# Mutating a minibinder against the thioesterase YigI

The target was the medium/long-chain acyl-CoA thioesterase YigI from Crocinitomicaceae.

Target sequence: MIDQDIVELYKHSNQFGKEIDLQYDILPDGEVINRITIGQKHLATPVAAHGGVMAALADSTLGVAALAVSQKNGNLVSTVEFKINYLKPALLGDTIRGISRVRQVGKKLIFVEADFVNQKDELVATASGTFNQYPFTKVFNF

Starting binder sequence: SRRIRIAKRIADRLIRLVERLGRATGDPARAERIVDRIRQRLFIFVLAERRREAEERARRGDDQ

Modelled complex:
Amino acid sequence: MIDQDIVELYKHSNQFGKEIDLQYDILPDGEVINRITIGQKHLATPVAAHGGVMAALADSTLGVAALAVSQKNGNLVSTVEFKINYLKPALLGDTIRGISRVRQVGKKLIFVEADFVNQKDELVATASGTFNQYPFTKVFNF
Amino acid sequence: SRRIRIAKRIADRLIRLVERLGRATGDPARAERIVDRIRQRLFIFVLAERRREAEERARRGDDQ
């Protein structure tokens, strides 16, 4: 069972996530589901979310999954790269959930994939990304 | 680990107290800043404990 205590603490410190109404559901097995319900502030058109909103959800979904792995060794992560495929529009009122899978864990790099589904379980987007893990002491002096 | 569980319980109790005091004194903004500091220190503590645990695993021969 994965201990998600560091992810829970991160969710309270993530100010950018708060600004875009990013939510985290920590499941009993330790899996973390990132989600956004599309509201007026997310729109690029009168009915559809800006692609940047979905990209932010994707970066968070992938990065949280990587952090859940890296934190076991006292490591933080930073995004090296990710790609998002926009398959269907995210519409006003939709709740989009990001479902991640960690595919590879190396000494430095973590590769993660994710699918994004709406409340009808329709696939809205996919993403994949590479994350660099590094010791927390590079950011915090002790 | 046991240290992490204890630290989380202490931090949770402190956060709840600070939030109650913020409501009672009418200064929720100051309470929020104190809570953020508590969370940041817990975050750092957990990472440090996890790094120590990882170093212990390596010393015990996780190369098996």
């Amino acid at each position: 069972m994965i201990d998600q205590d560091i992810v829970e603490l991160y969710k309270h410190s993530n100010q950018f996530g708060k600004e875009i109404d990013l939510q985290y559901d920590i499941l009993p097995d330790g899996e973390v589901i990132n989600r956004i319900t599309i509201g007026q502030k997310h729109l690029a058109t009168p009915v559809a979310a800006h692609g940047g909103v979905m990209a932010a959800l994707a970066d968070s979904t992938l990065g949280v999954a990587a952090l859940a792995v890296s934190q076991k060794n006292g490591n933080l992560v930073s995004t090296v790269e990710f790609k998002i495929n926009y398959l269907k529009p995210a519409l006003l009122g939709d709740t989009i959930r990001g479902i991640s899978r960690v595919r590879q864990v190396g000494k430095k790099l973590i590769f993660v994939e994710a699918d994004f589904v709406n409340q009808k379980d329709e696939l809205v987007a996919t993403a994949s990304g590479t994350f660099n893990q590094y010791p927390f002491t590079k950011v915090f002096n002790f | 680990s046991r240290r992490i569980r204890i630290a989380k319980r202490i931090a949770d109790r402190l956060i709840r107290l600070v939030e109650r005091l913020g409501r009672a004194t009418g200064d929720p903004a100051r309470a929020e800043r104190i809570v953020d500091r508590i969370r940041q220190r817990l975050f750092i503590f957990v990472l440090a404990e996890r790094r120590r645990e990882a170093e212990e695993r390596a010393r015990r021969g996780d190369d098996q």

None of these binders was made or assayed, so every structure and every effect on binding is a prediction.

## Helix 2 toward the binder's C-terminus

Round 1 tried R57K, and predicted affinity stayed about level. Neither version of the binder could be placed reliably on the target, so there were no contacts to compare for this charge-preserving swap late in helix 2. The starting design remained the baseline.

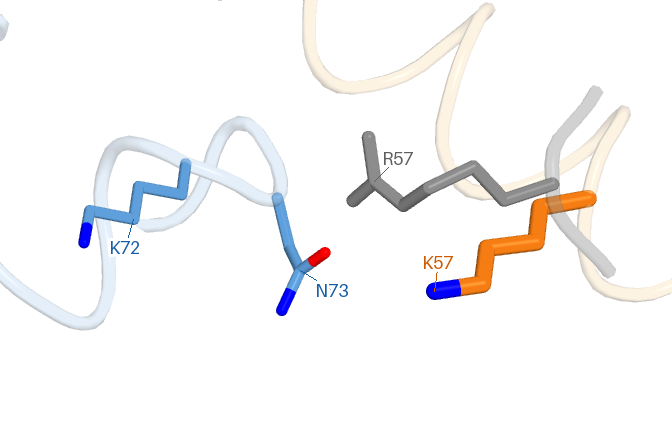
R57K near target Lys72 and Asn73, with the old side chain in gray, the new one in orange and target residues in blue. Throughout, dashed lines are the polar contacts of just the one model drawn; the text follows the consensus of the predictions, so the two can differ.

Round 2, K8D+L42Y+R50K, also made little difference to predicted binding. It reversed a charge on helix 1, and on helix 2 it added an aromatic ring and exchanged one basic residue for another. The binder's placement stayed uncertain, and nothing was kept.

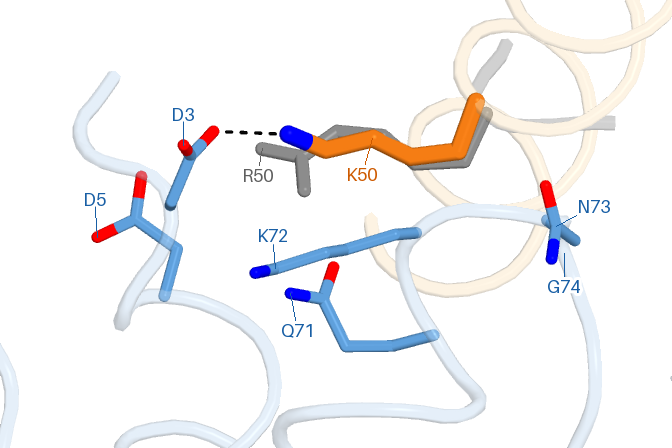
R50K with target Asp3, Asp5 and the stretch from Gln71 to Gly74.

In round 3, R51E left predicted affinity essentially unchanged. Turning this helix 2 side chain from positive to negative produced no well-defined complex, and the baseline stood.

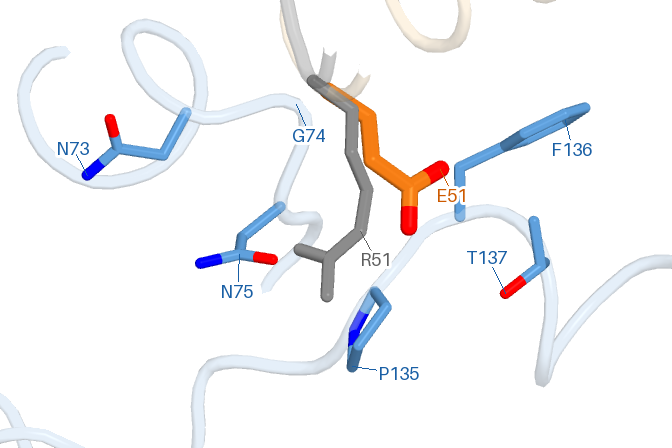
R51E beside target Asn73 to Asn75 and Pro135 to Thr137.

## The middle of helix 2

Round 4 tested L47V, which was predicted to weaken binding. Valine is shorter than leucine and, being beta-branched, less suited to a helix. Either property could have mattered, but there was no dependable pose to tell them apart. The binder kept Leu47.

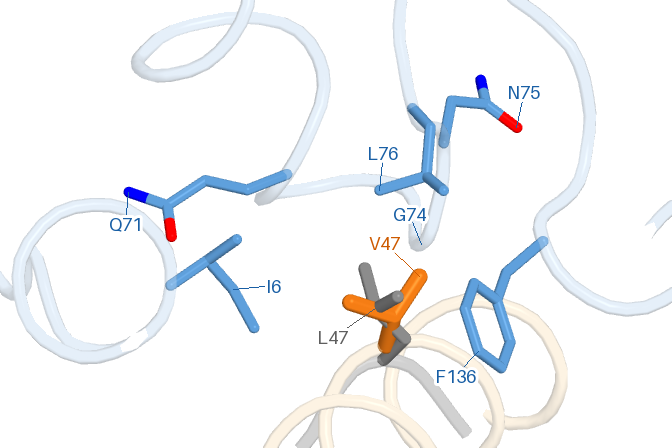
L47V among target Ile6, Gln71, Leu76 and Phe136.

With F43Q+L47H+R51A+A54K in round 5, predicted affinity fell. Binder Phe43 and Leu47 both became more polar, which may have removed nonpolar surface the target could use. The docking was still unresolved and no single mutation could be blamed. The set was dropped.

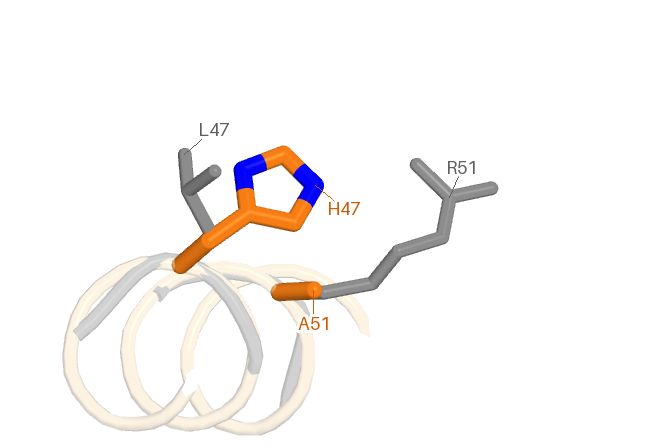
L47H and R51A, with the old binder laid onto the new pose and no target residue near enough to draw.

Round 6 made F43I, with no appreciable effect on predicted binding. Where binder Phe43 had no trustworthy placement, Ile43 lay against target Leu9. A nonpolar side chain without a ring therefore seemed tolerable here, but it offered no advantage and Phe43 stayed.

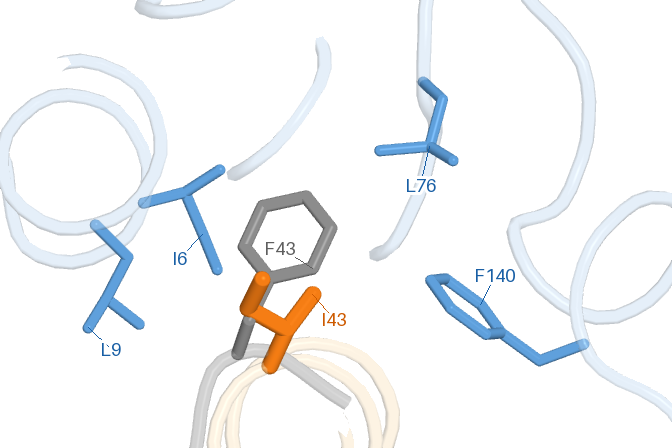
F43I with target Ile6, Leu9, Leu76 and Phe140.

Round 7 combined R39T+Q40L+R51A, and predicted affinity held steady. Removing two arginines from helix 2 and adding a leucine left it unclear how the binder would sit on the target. The baseline did not change.

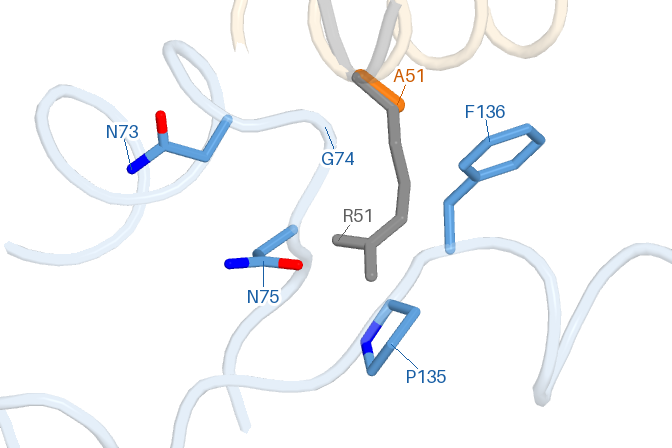
R51A near target Asn73, Gly74, Asn75, Pro135 and Phe136.

In round 8, K8F+I44Q+L47M was predicted to impair binding and was discarded. It put an aromatic ring on helix 1, made binder position 44 polar and replaced Leu47 with a more flexible chain. No reliable contacts were available to explain the loss.

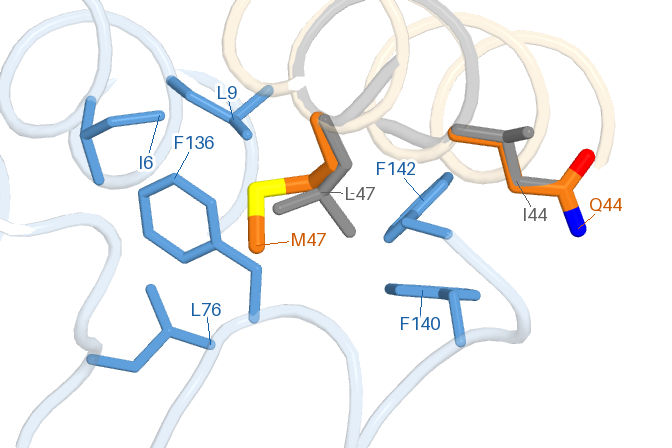
L47M and I44Q with target Ile6, Leu9, Leu76, Phe136, Phe140 and Phe142, the old binder laid onto the new pose.

Round 9, R39E+L42I+R51T, lowered predicted affinity. Two positive charges gave way to an acid and a threonine, and the added beta-branching may have strained helix 2. With the binding mode still undefined, that remained a guess. None of the three was retained.

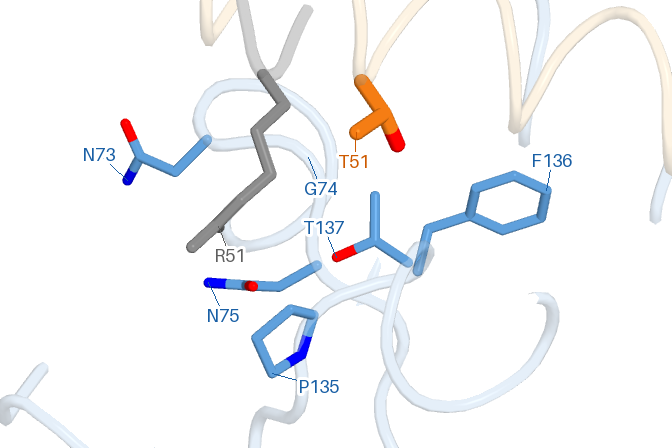
R51T alongside target Asn73 to Asn75 and Pro135 to Thr137.

Round 10 introduced F43W+L47F+R50T+R51Y, and predicted binding weakened. Loading one face of helix 2 with larger aromatic rings did not settle the binder on the target, which suggested that bulk alone was not enough. The starting design was still the baseline.

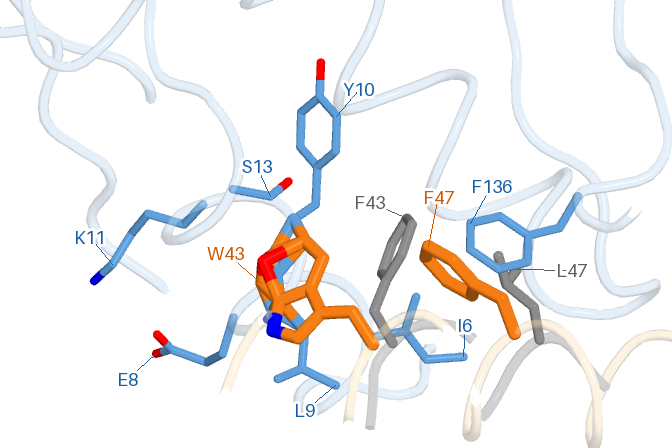
L47F and F43W with target Ile6, Leu9, Tyr10, Ser13 and Phe136.

In round 11, R39Y raised predicted affinity. With Arg39 the binder had lacked a credible pose, whereas Tyr39 rested against Leu9 and His12 on a helix near the target's N-terminus. A flat ring probably suits a leucine and a histidine better than a long, charged arginine does. As the only mutation, it could be credited with the gain, and this variant became the baseline.

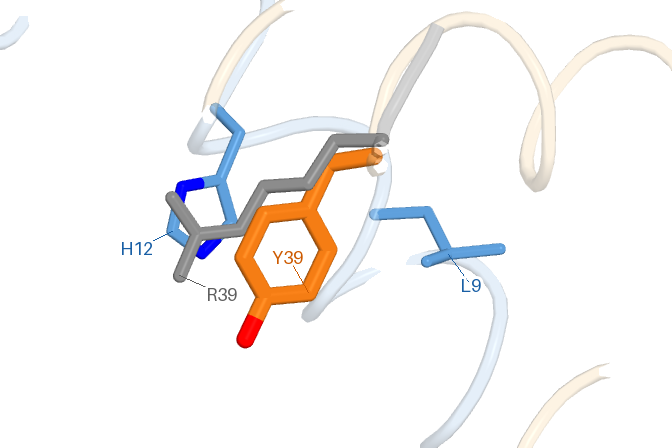
R39Y beside target Leu9 and His12.

## Helix 1 and its neighbours on helix 2

Round 12, I6R+K8N+I44M, was predicted to strengthen binding. Binder position 6 made no lasting contact before or after. Binder Lys8 had formed a salt bridge with target Asp5, while Asn8 only grazed target Asp3. Binder Ile44 had lain against target Phe136, Phe140 and Phe142, of which Met44 retained Phe136.

Elsewhere, binder Asp36 gained a hydrogen bond to target His12, and binder Gln40 bonded to the backbone of that histidine and settled against target Ser13. Binder Arg50 lost its salt bridge to target Asp3. Since the mutated sites themselves shed contacts, the benefit may have come from a better seating of helix 2. All three mutations were carried forward.

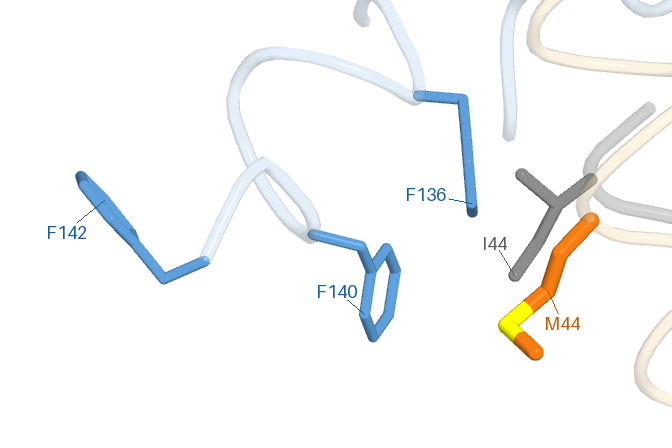
I44M with target Phe136, Phe140 and Phe142.

Round 13 tried R5H+Y39T+M44W, and predicted affinity fell sharply. The complex was no longer well defined. In the baseline, binder Tyr39 had covered target Leu9 and His12, binder Met44 had met target Phe136, and binder Arg5 had no regular partner. Given round 11, losing the tyrosine ring was a likely cause, although a bulky tryptophan at position 44 could also have interfered. The set was rejected.

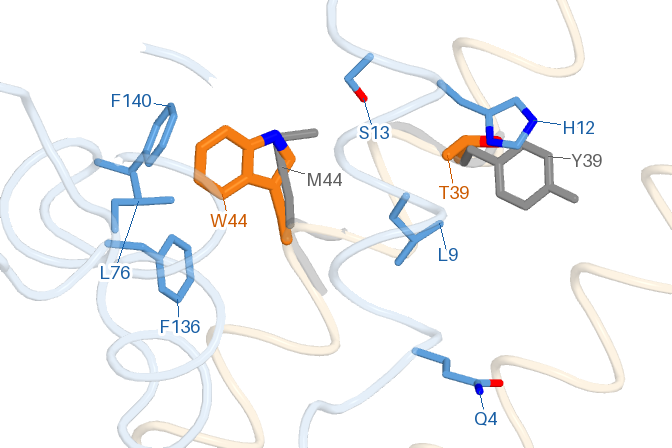
M44W and Y39T among target Leu9, His12, Ser13, Leu76, Phe136 and Phe140.

In round 14, N8R+Q40D+M44Q was predicted to impair binding. Binder Arg8 brushed target Asp5 and Leu9 instead of Asp3. Binder Asp40 hydrogen-bonded to target Ser13, but the bonds from binder positions 36 and 40 to target His12 were gone. Binder Gln44 still lay on target Phe136, where a polar amide is probably a poorer partner than methionine. These effects could not be separated, and the baseline was kept.

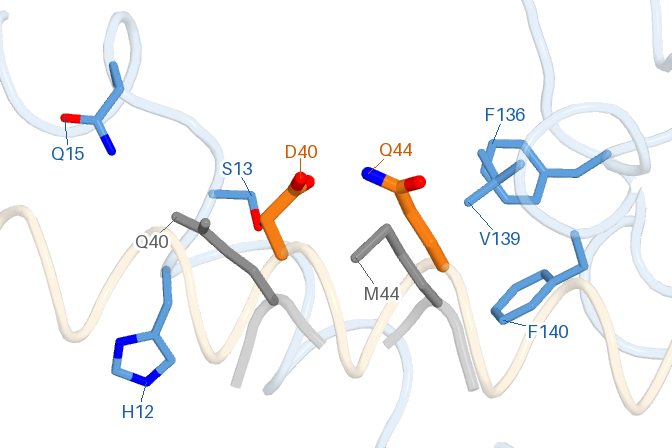
Q40D and M44Q with target His12, Ser13, Gln15, Phe136 and Phe140.

Round 15 made D12L, and predicted affinity was much the same. Neither aspartate nor leucine at this helix 1 position engaged the target consistently, so the extra nonpolar surface apparently had nothing to cover. The mutation was not adopted.

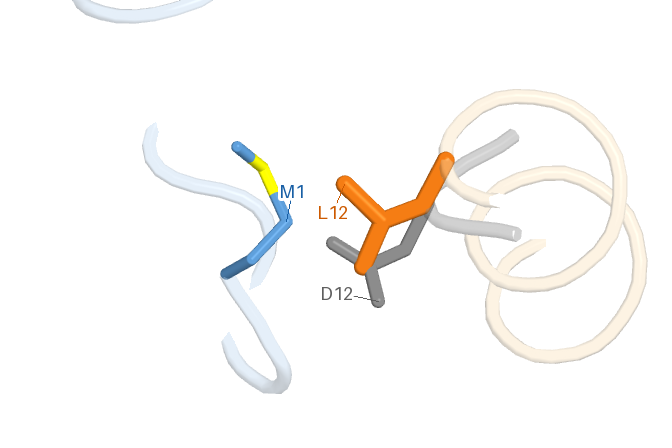
D12L with target Met1.

Round 16, D12Y+Q40D+R51G, was predicted to improve binding. Unlike the aspartate it replaced, binder Tyr12 just reached target Gln4, Glu8 and Leu9. Binder Asp40 again bonded to target Ser13 in place of the His12 backbone, and binder Asp36 again lost its bond to that histidine. Binder Arg51 had hydrogen-bonded to target Asn75 and the Asn73 backbone while leaning on Gly74, Pro135 and Thr137; the glycine merely skimmed Asn73 and Gly74.

In return, binder Asn8 gained hydrogen bonds to target Gln4 and the Asp3 backbone. Binder Arg50 recovered its salt bridge with target Asp3 and stopped resting on target Gln71. A closer hold on the target's N-terminal loop may have outweighed the losses. The trio entered the baseline, showing that Q40D, part of the setback in round 14, was acceptable in other company.

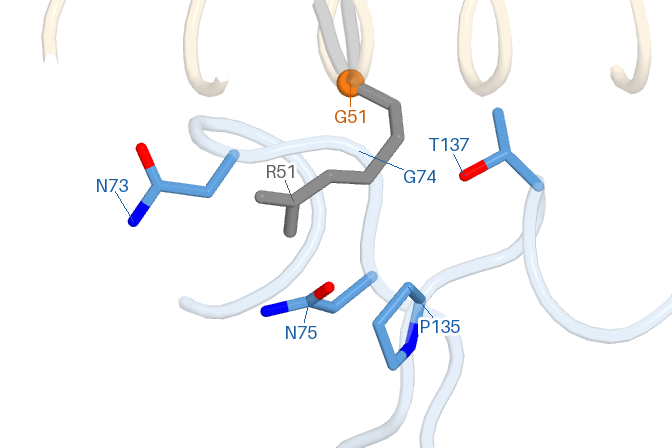
R51G near target Asn73, Gly74, Asn75, Pro135 and Thr137.

With R5S+V35A+R59A+D62E in round 17, predicted affinity rose. Binder Arg5 had lain along target Asp3, whereas Ser5 made only glancing contact with target Met1 and Ile2. Binder positions 35 and 59 on helix 2 and 62 in the tail had no persistent target contact in either form.

Binder Glu32 gained a salt bridge with target Lys18, and binder Asn8 lost its bond to the target Asp3 backbone. The new charge pair may have helped, but contacts at the mutated sites did not explain the gain. All four mutations were kept.

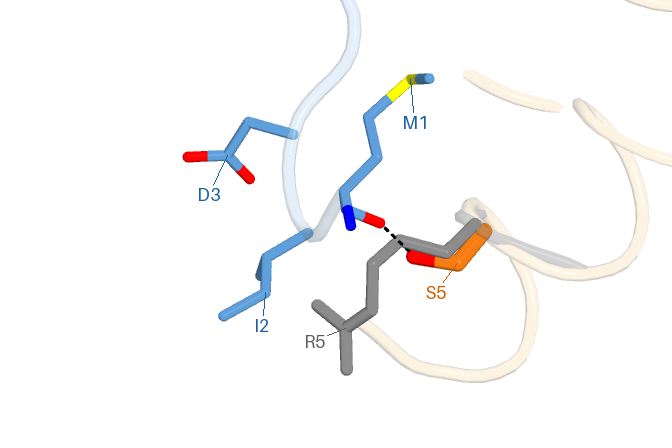
R5S beside target Met1, Ile2 and Asp3.

## Binder positions 41 to 43

Round 18 tested R41V+L42V+F43R, which was predicted to weaken binding greatly. In the baseline, binder Phe43 nestled among target Ile6, Leu9, Tyr10 and Leu76, binder Leu42 touched target Leu9, and binder Arg41 was only just within reach of target Phe142. The variant could not be placed with any certainty. Forcing a charged arginine into the nonpolar site at position 43 was the most plausible cause, though adjacent valines might also have destabilized the helix. The mutations were dropped.

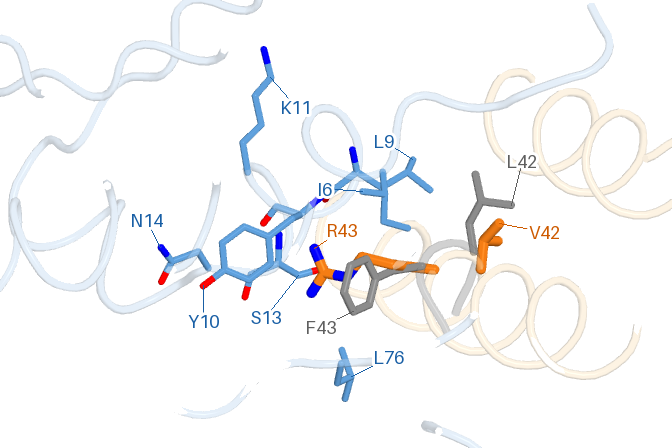
F43R and L42V with target Ile6, Leu9, Tyr10 and Leu76, the variant laid onto the earlier design's pose.

In round 19, L42M left predicted affinity about where it was. Methionine met target Leu9 as leucine had, so either nonpolar chain seemed adequate. Binder Val46 and Arg50 picked up contacts with target Gln4 and Gln71, respectively, without evident benefit. The baseline retained Leu42.

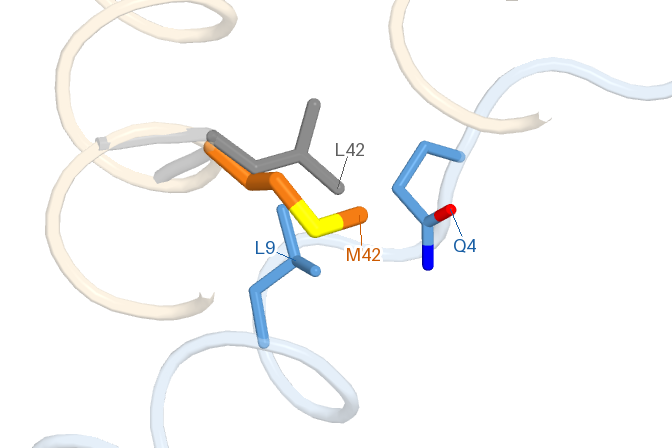
L42M with target Gln4 and Leu9.

## The whole interface

The best design overall was the baseline set in round 17, whose predicted binding was far stronger than that of the start and whose modelled interface was well defined. It carried R5S+I6R+K8N+D12Y+V35A+R39Y+Q40D+I44M+R51G+R59A+D62E.

Final binder sequence: SRRISRANRIAYRLIRLVERLGRATGDPARAERIADRIYDRLFMFVLAERGREAEERAARGEDQ

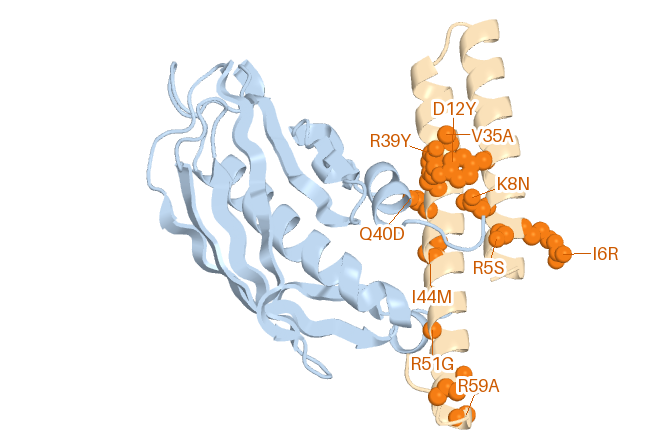
The final complex, with the target in pale blue, the binder in pale orange and side chains that differ from the start as orange spheres.

The predictions favored a nonpolar face on helix 2, covering the target's N-terminal helix and its C-terminal phenylalanines. The clearest single gain came from an aromatic ring at binder position 39, where tyrosine met target Leu9 and His12. Binder Phe43 filled the site formed by target Ile6, Leu9, Tyr10 and Leu76, and binder Leu47 spanned target Ile6, Gln71, Gly74, Leu76 and Phe136. Position 42 accepted leucine or methionine. Binder Met44 and Ala48 lay against target Phe136 and Phe142, binder Phe45 against target Phe142, and binder Val46 against target Ile6, although positions 45, 46 and 48 were never varied.

Around that core, the favored design had a polar rim. At one end, the binder's acidic Glu32 and Asp36 paired with target Lys18, while its Asp36 and Asp40 hydrogen-bonded to target Gln15 and Ser13, respectively. At the other, binder Arg50 bonded to target Gln71 and the Gln4 backbone, and binder Ala54 and Arg57 met target Asn73. Helix 1 added a hydrogen bond from Asn8 to target Gln4. Most of these contacts were never tested singly.

The predictions argued against shortening binder Leu47 to valine. Less directly, since the evidence came from combined mutations, they also disfavored removing the ring at position 39, placing a charge at 43, making 43, 44 or 47 polar, and crowding those three positions with larger aromatic rings. What they favored was a well-fitted nonpolar core built on binder Tyr39, Phe43 and Leu47, with charges and hydrogen bonds kept at its edges.